# Tuning a Nanobody Against an Agglutinin C-Terminal Domain-Containing Protein

The nanobody covers a surface where helix meets strand on the target, an agglutinin C-terminal domain-containing protein (possibly a single domain of it). Its CDR1 and CDR2 loops face the helical side, while CDR3 reaches across to the strands and adjoining loops.

Target sequence: MNHLNFFINNFIKKDKKQRYHFLINGKWPKFANNIKHLDKHLNHHCVRIDNNAFEKFTQIIKHYTIKSGYYYDAYTNGMEISTHCLNNIHNDSLLICPDNNIAFYFHHDNWIWFCQIKP

Starting nanobody: EVQLVESGGGLVQPGGSLRLSCAASGFTKLQVGIGWFRQAPGQEREFVALINLVLGEADYSDSARGRFTISRDNAKNTVYLQMNSLKPEDTGVYFCAASELMSSRKVEDYDYWGQGTQVTVSS

Co-folded model of the target and the binder:
Amino acid sequence: MNHLNFFINNFIKKDKKQRYHFLINGKWPKFANNIKHLDKHLNHHCVRIDNNAFEKFTQIIKHYTIKSGYYYDAYTNGMEISTHCLNNIHNDSLLICPDNNIAFYFHHDNWIWFCQIKP
Amino acid sequence: EVQLVESGGGLVQPGGSLRLSCAASGFTKLQVGIGWFRQAPGQEREFVALINLVLGEADYSDSARGRFTISRDNAKNTVYLQMNSLKPEDTGVYFCAASELMSSRKVEDYDYWGQGTQVTVSS
Repeated sequence: MNHLNFFINNFIKKDKKQRYHFLINGKWPKFANNIKHLDKHLNHHCVRIDNNAFEKFTQIIKHYTIKSGYYYDAYTNGMEISTHCLNNIHNDSLLICPDNNIAFYFHHDNWIWFCQIKP
Repeated sequence: EVQLVESGGGLVQPGGSLRLSCAASGFTKLQVGIGWFRQAPGQEREFVALINLVLGEADYSDSARGRFTISRDNAKNTVYLQMNSLKPEDTGVYFCAASELMSSRKVEDYDYWGQGTQVTVSS
């Protein structure tokens, strides 16, 4: 199951969705190289968290009891990781939690974008 | 059941201040956002401010930023909107609303609504 389709359909601006669908259907480096630009293409369901962003991220994980997610970065294409093992999250990466209708984008300026839709 | 009751509206001169209150009851873990919206006659409800109940963080519309402050008391049952430097265009009915989303500015994402309190800014 390709959880990037879930992410693009729900959290990418309408005028950019076709481009991102094209990128995920190509070779992985094409999409991976575009993760660093995602902050410009996220829609209104996404908000930026800064000032102690990682602590706030863990508060959200705890509040929703999120147990795992699907992780994407330059070298990783959708590995399921436990929320107990969050010490290997790299900049310019995505953690997609489709069962919770949530995703996180970890930006290279140390912002974390929080994306959420209603069930 | 979730209930929201607004109070504190009234008539005020331009440049004046009002403090609106939203008394909340019946919240479960699912209610994580409280927002203030306003509606002028013949207009759609528009976003004014929200507070994220998980992180305690606020967000404001462009027209409210710098003049309005949303806050929550320590008992966590009441949310306030302090409105300073009020202008005639701030006139309208102000609604408190609750959402299962932490930070939505969209009316359709709010599931429970109060009755509204009238704010009139006129000389």

Residues are numbered sequentially along each chain, not by an antibody scheme. Every structure and every verdict on binding here is computed, and none has been measured. Each round alters the best design so far and is judged against it.

## Round 1: Val54 to Ile

Changing Val54 to Ile in CDR2 leaves predicted binding about the same. Isoleucine still rests against target His63 and also reaches target Tyr64, but binder Met102 loses that tyrosine, so the effects may cancel. Valine stays.

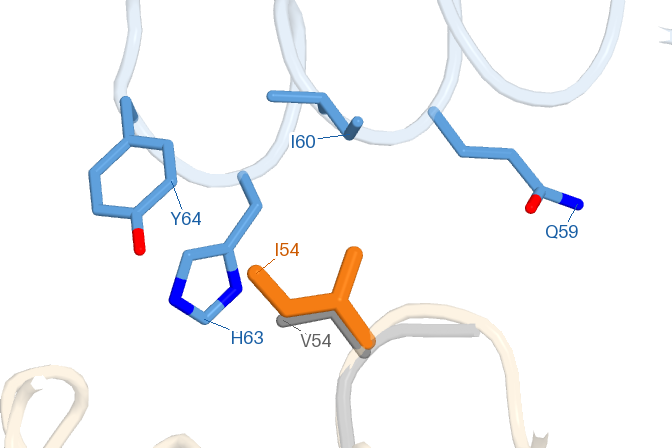
Val54 to Ile, with the old side chain gray, the new one orange, and target Gln59, Ile60, His63 and Tyr64 blue. Each close-up shows one of several predicted models, with close polar atoms joined by dashes; some don't hold up in repeat predictions, and the text doesn't count them.

## Round 2: Val32 to Thr

In CDR1, Val32 to Thr is predicted to stabilize the complex. Threonine resembles valine in shape, with a hydroxyl replacing a methyl. Both lie against target His63, so the contacts do not explain the gain. Thr32 is carried forward.

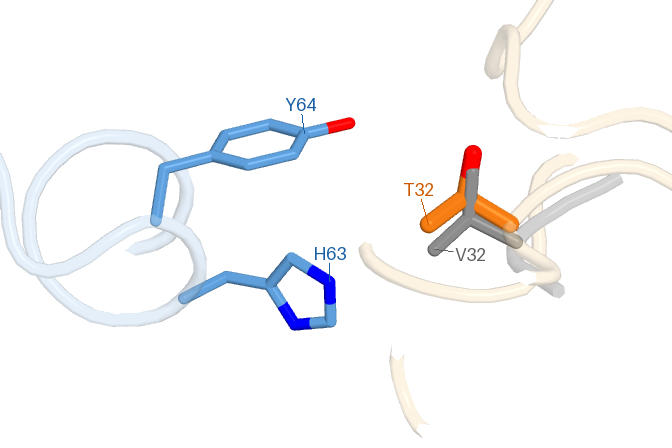
Val32 to Thr beside target His63 and Tyr64.

## Round 3: Val54 to Leu and Ser103 to Asn

Together, Val54 to Leu and Ser103 to Asn are predicted to weaken binding. Leu54 keeps target His63 and picks up target Ile60, which binder Leu55 loses. In CDR3, Asn103 meets target Val47 as serine did. Crowding within CDR2 is plausible, but neither change is isolated, and both are dropped.

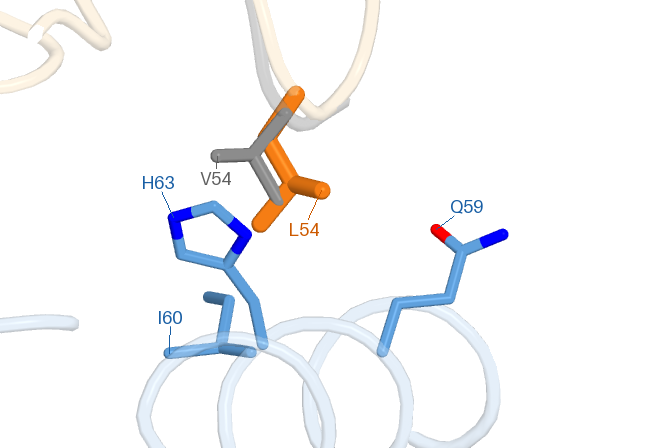
Val54 to Leu with target Gln59, Ile60 and His63.

## Round 4: Met102 to Tyr

Met102 to Tyr is predicted to destabilize the complex severely. This CDR3 methionine nestles among target Ile60, Tyr64 and Phe114, while its backbone hydrogen-bonds to target Gln116. The variant cannot be placed reliably, so its contacts are unknown. A rigid, hydroxyl-tipped ring may fit this hydrophobic pocket poorly. Methionine remains.

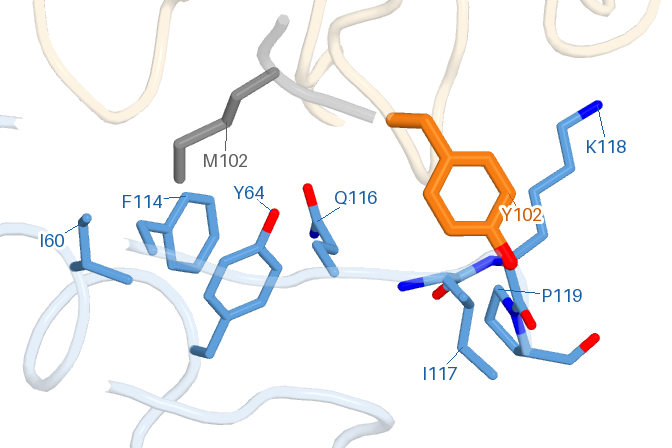
Met102 to Tyr laid onto the earlier pose, with target residues including Ile60, Tyr64, Phe114 and Gln116.

## Round 5: Leu101 to Tyr

Next door, Leu101 to Tyr is predicted to weaken binding greatly. Leucine lies along target Gln116, Ile117 and Lys118, whereas the variant yields no trustworthy binding geometry. The site may prefer an aliphatic side chain to a polar ring. Leucine is retained.

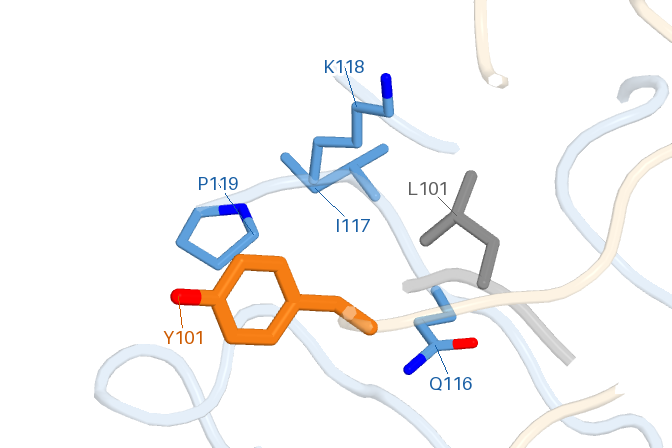
Leu101 to Tyr overlaid on the earlier pose, near target Gln116, Ile117, Lys118 and Pro119.

## Round 6: Glu108 to Asp and Asp111 to Gly

Pairing Glu108 to Asp with Asp111 to Gly in CDR3 is predicted to destabilize the complex sharply. Glu108 only grazes target Lys118, but Asp111 forms a salt bridge with it. Losing that charge is a likely cause, although the variant has no dependable pose and the changes cannot be separated. Neither is kept.

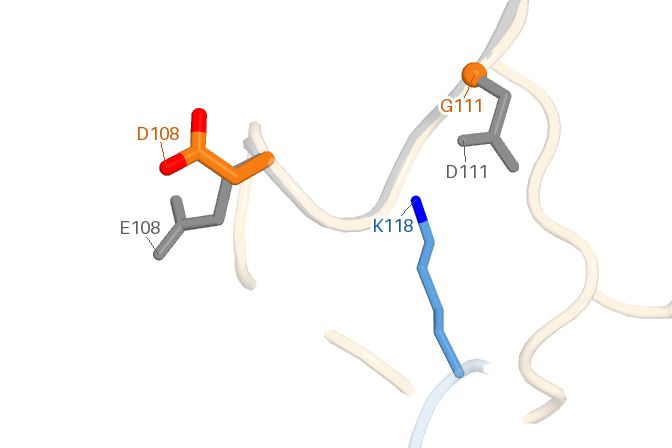
Glu108 to Asp and Asp111 to Gly laid onto the earlier pose, beside target Lys118.

## Round 7: Asp111 to Glu

With Asp111 to Glu, predicted stability is essentially unchanged. The longer acid preserves the salt bridge to target Lys118, and binder Lys106 gains a hydrogen bond to target His44. Charge appears to matter more than reach here. Aspartate stays.

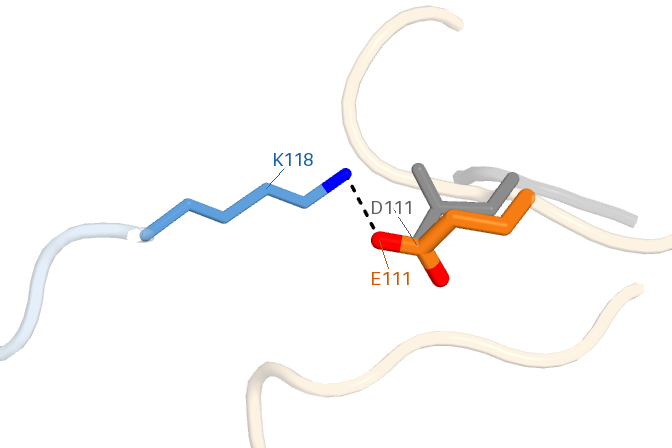
Asp111 to Glu next to target Lys118.

## Round 8: Lys29 to Ser and Ser103 to Phe

The combination of Lys29 to Ser and Ser103 to Phe is predicted to strengthen binding. In CDR1, Ser29 gives up lysine's packing against target His63 but keeps the backbone hydrogen bond to it. Phe103 retains target Val47 and extends to target Phe114. Covering this nonpolar patch could explain the gain, though this round alone cannot assign credit. Both changes join the best design so far.

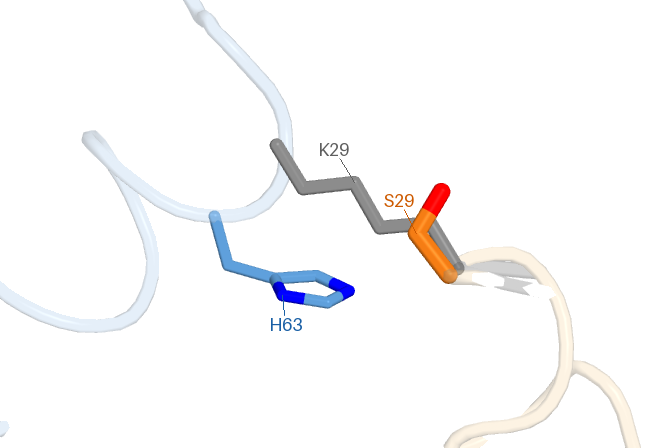
Lys29 to Ser beside target His63.

## Round 9: Phe103 to Gly

Phe103 to Gly is predicted to weaken binding. Without a side chain, the position loses target Phe114 and scarcely reaches target Val47, suggesting that the ring supplies useful hydrophobic packing. Phenylalanine remains.

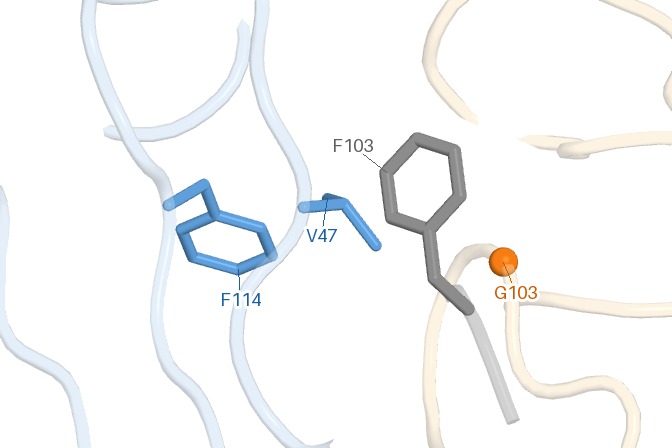
Phe103 to Gly with target Val47 and Phe114.

## Round 10: Leu101 to His

Changing Leu101 to His is predicted to destabilize the complex greatly. Histidine stays against target Ile117 and Lys118 and hydrogen-bonds to the latter's backbone, but loses target Gln116. The new bond apparently cannot compensate for replacing an aliphatic group with a polar ring. The change is discarded.

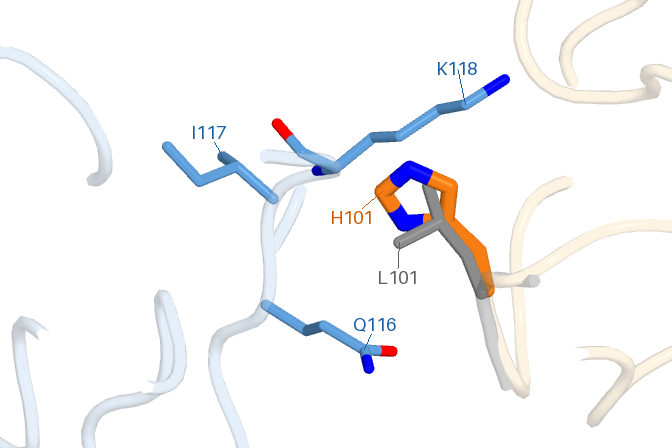
Leu101 to His alongside target Gln116, Ile117 and Lys118.

## Round 11: Lys106 to Ser and Asp109 to Glu

Lys106 to Ser and Asp109 to Glu, both in CDR3, together make little difference to predicted binding. Serine gives up most of lysine's contact with target His44, while binder position 109 trades packing against target Lys118 for a backbone hydrogen bond to it. These effects may be small or offsetting. Neither change is adopted.

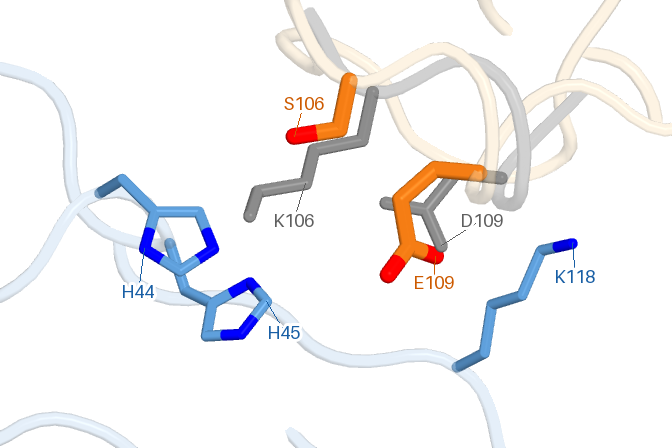
Lys106 to Ser and Asp109 to Glu with target His44, His45 and Lys118.

## Round 12: Glu57 to Asp

In CDR2, Glu57 to Asp is predicted to stabilize the complex. Aspartate keeps the salt bridge to target Lys56 but no longer packs against it. The shorter acid may lose less flexibility in forming the ion pair, though the contacts alone do not establish this. Asp57 is carried forward.

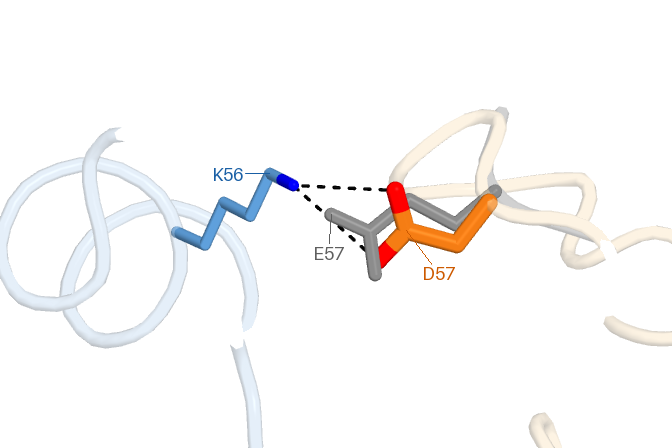
Glu57 to Asp facing target Lys56.

## Round 13: Leu101 to His

Repeated with Asp57 in place, Leu101 to His is again predicted to weaken binding severely. This time histidine matches leucine's contacts with target Gln116, Ile117 and Lys118, and adds the hydrogen bond to the Lys118 backbone. Lost contacts therefore cannot explain the penalty, leaving polarity or shape as likelier causes. Leucine stays.

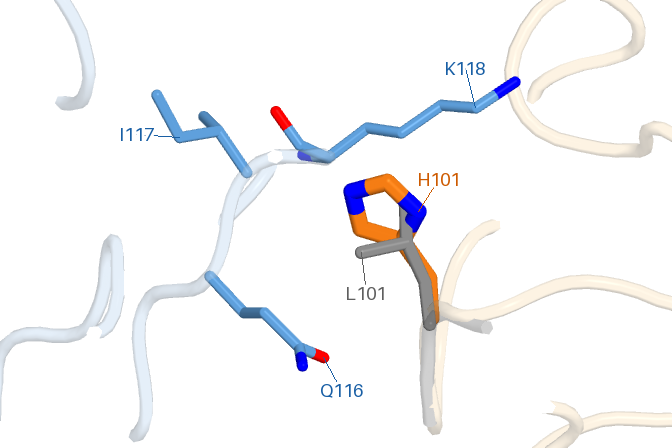
Leu101 to His near target Gln116, Ile117 and Lys118.

## Round 14: Glu100 to Leu

Predicted binding holds roughly steady after the change of Glu100 to Leu in CDR3. Both side chains merely brush target Tyr64 and Gln116, and leucine also skims target Pro119. Added hydrophobicity probably offers little without close packing. Glutamate is retained.

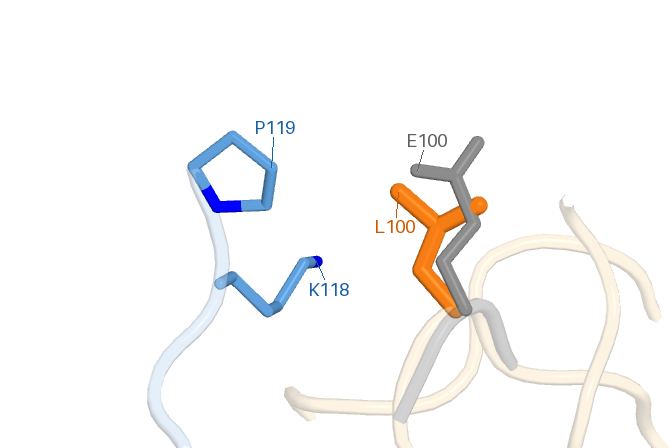
Glu100 to Leu with target Lys118 and Pro119.

## Round 15: Ser29 to Lys

Reverting Ser29 to Lys has no clear effect on predicted stability. Lysine keeps the backbone hydrogen bond to target His63, packs against that residue and adds a hydrogen bond to its main chain. Since the position seems indifferent to this swap, Phe103 probably accounts for the gain in round 8. Serine remains.

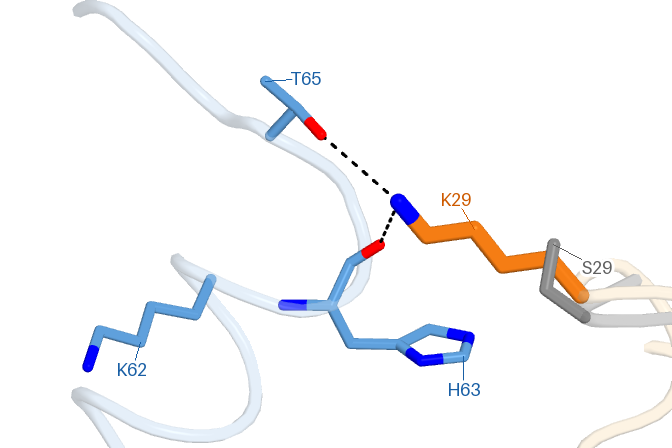
Ser29 to Lys beside target Lys62, His63 and Thr65.

## Round 16: Met102 to Asn

Met102 to Asn is predicted to destabilize the complex drastically. No reliable bound arrangement emerges, but a short, polar amide would be expected to fill the space among target Ile60, Tyr64 and Phe114 less well than methionine. The change is dropped.

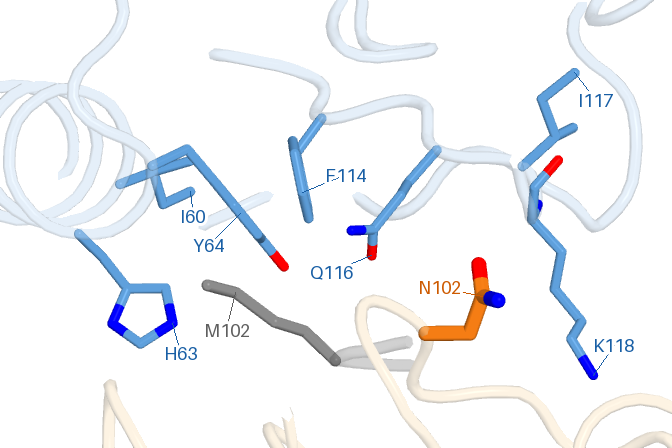
Met102 to Asn overlaid on the earlier pose, with target residues including Ile60, Tyr64, Phe114 and Gln116.

## Round 17: Leu55 to Ile and Met102 to Phe

Made together, Leu55 to Ile and Met102 to Phe are predicted to weaken binding. In CDR2, Ile55 keeps target Lys56, Gln59 and Ile60 and adds Ile49, while Phe102 reproduces methionine's contacts. Elsewhere, binder Asp57 gains packing against target Lys56, and binder Leu101 loses target Ile117. The stiffer side chains may shift the fit, but neither can be blamed alone. Both are set aside.

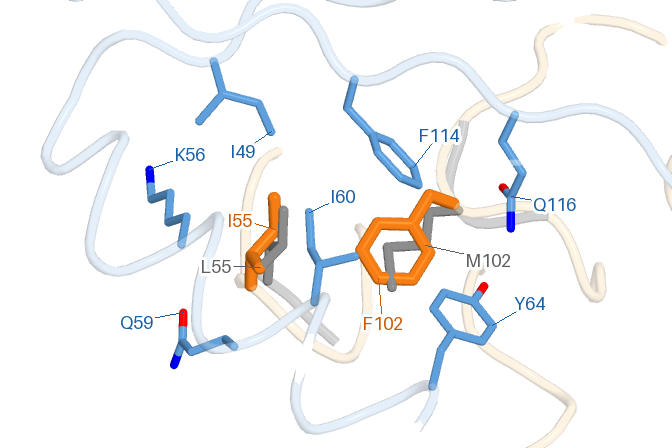
Leu55 to Ile and Met102 to Phe with target Ile49, Lys56, Gln59, Ile60, Tyr64, Phe114 and Gln116.

## What the target wants from a binder

The best design overall is that of round 12, carrying Lys29 to Ser, Val32 to Thr, Glu57 to Asp and Ser103 to Phe. It is predicted to bind far more strongly than the starting nanobody, with a confidently modelled interface.

Final nanobody: EVQLVESGGGLVQPGGSLRLSCAASGFTSLQTGIGWFRQAPGQEREFVALINLVLGDADYSDSARGRFTISRDNAKNTVYLQMNSLKPEDTGVYFCAASELMFSRKVEDYDYWGQGTQVTVSS

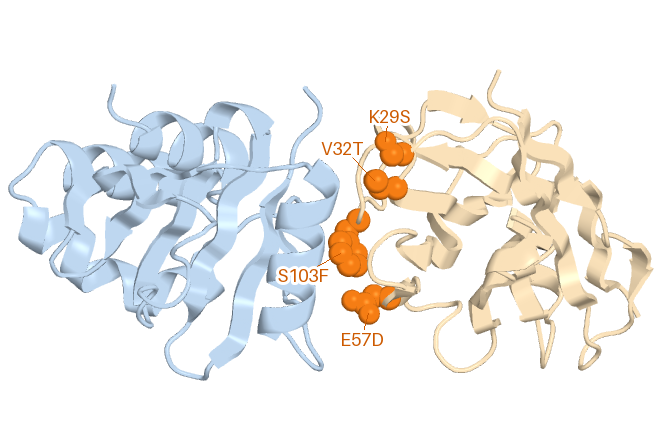
The final complex, with the target pale blue, the binder pale orange and side chains that differ from the start as orange spheres.

The predictions favor a hydrophobic core in CDR3: aliphatic Leu101 along target Gln116 to Lys118, flexible Met102 among target Ile60, Tyr64 and Phe114, and aromatic Phe103 over target Val47 and Phe114. Acids flank this core. Aspartate is preferred at binder position 57, opposite target Lys56, while either acid serves at 111, opposite target Lys118. Along the helix, binder Thr32 and Val54 meet target His63, and binder Leu55 covers target Lys56, Gln59 and Ile60.

The predictions disfavor polar rings at binder position 101, tyrosine or asparagine at 102, glycine at 103 and, less certainly, removing the acid at 111. Extra contacts at 29, 54 and 100 bring no predicted benefit, so matching each site's shape and polarity appears to matter more than touching more of the target.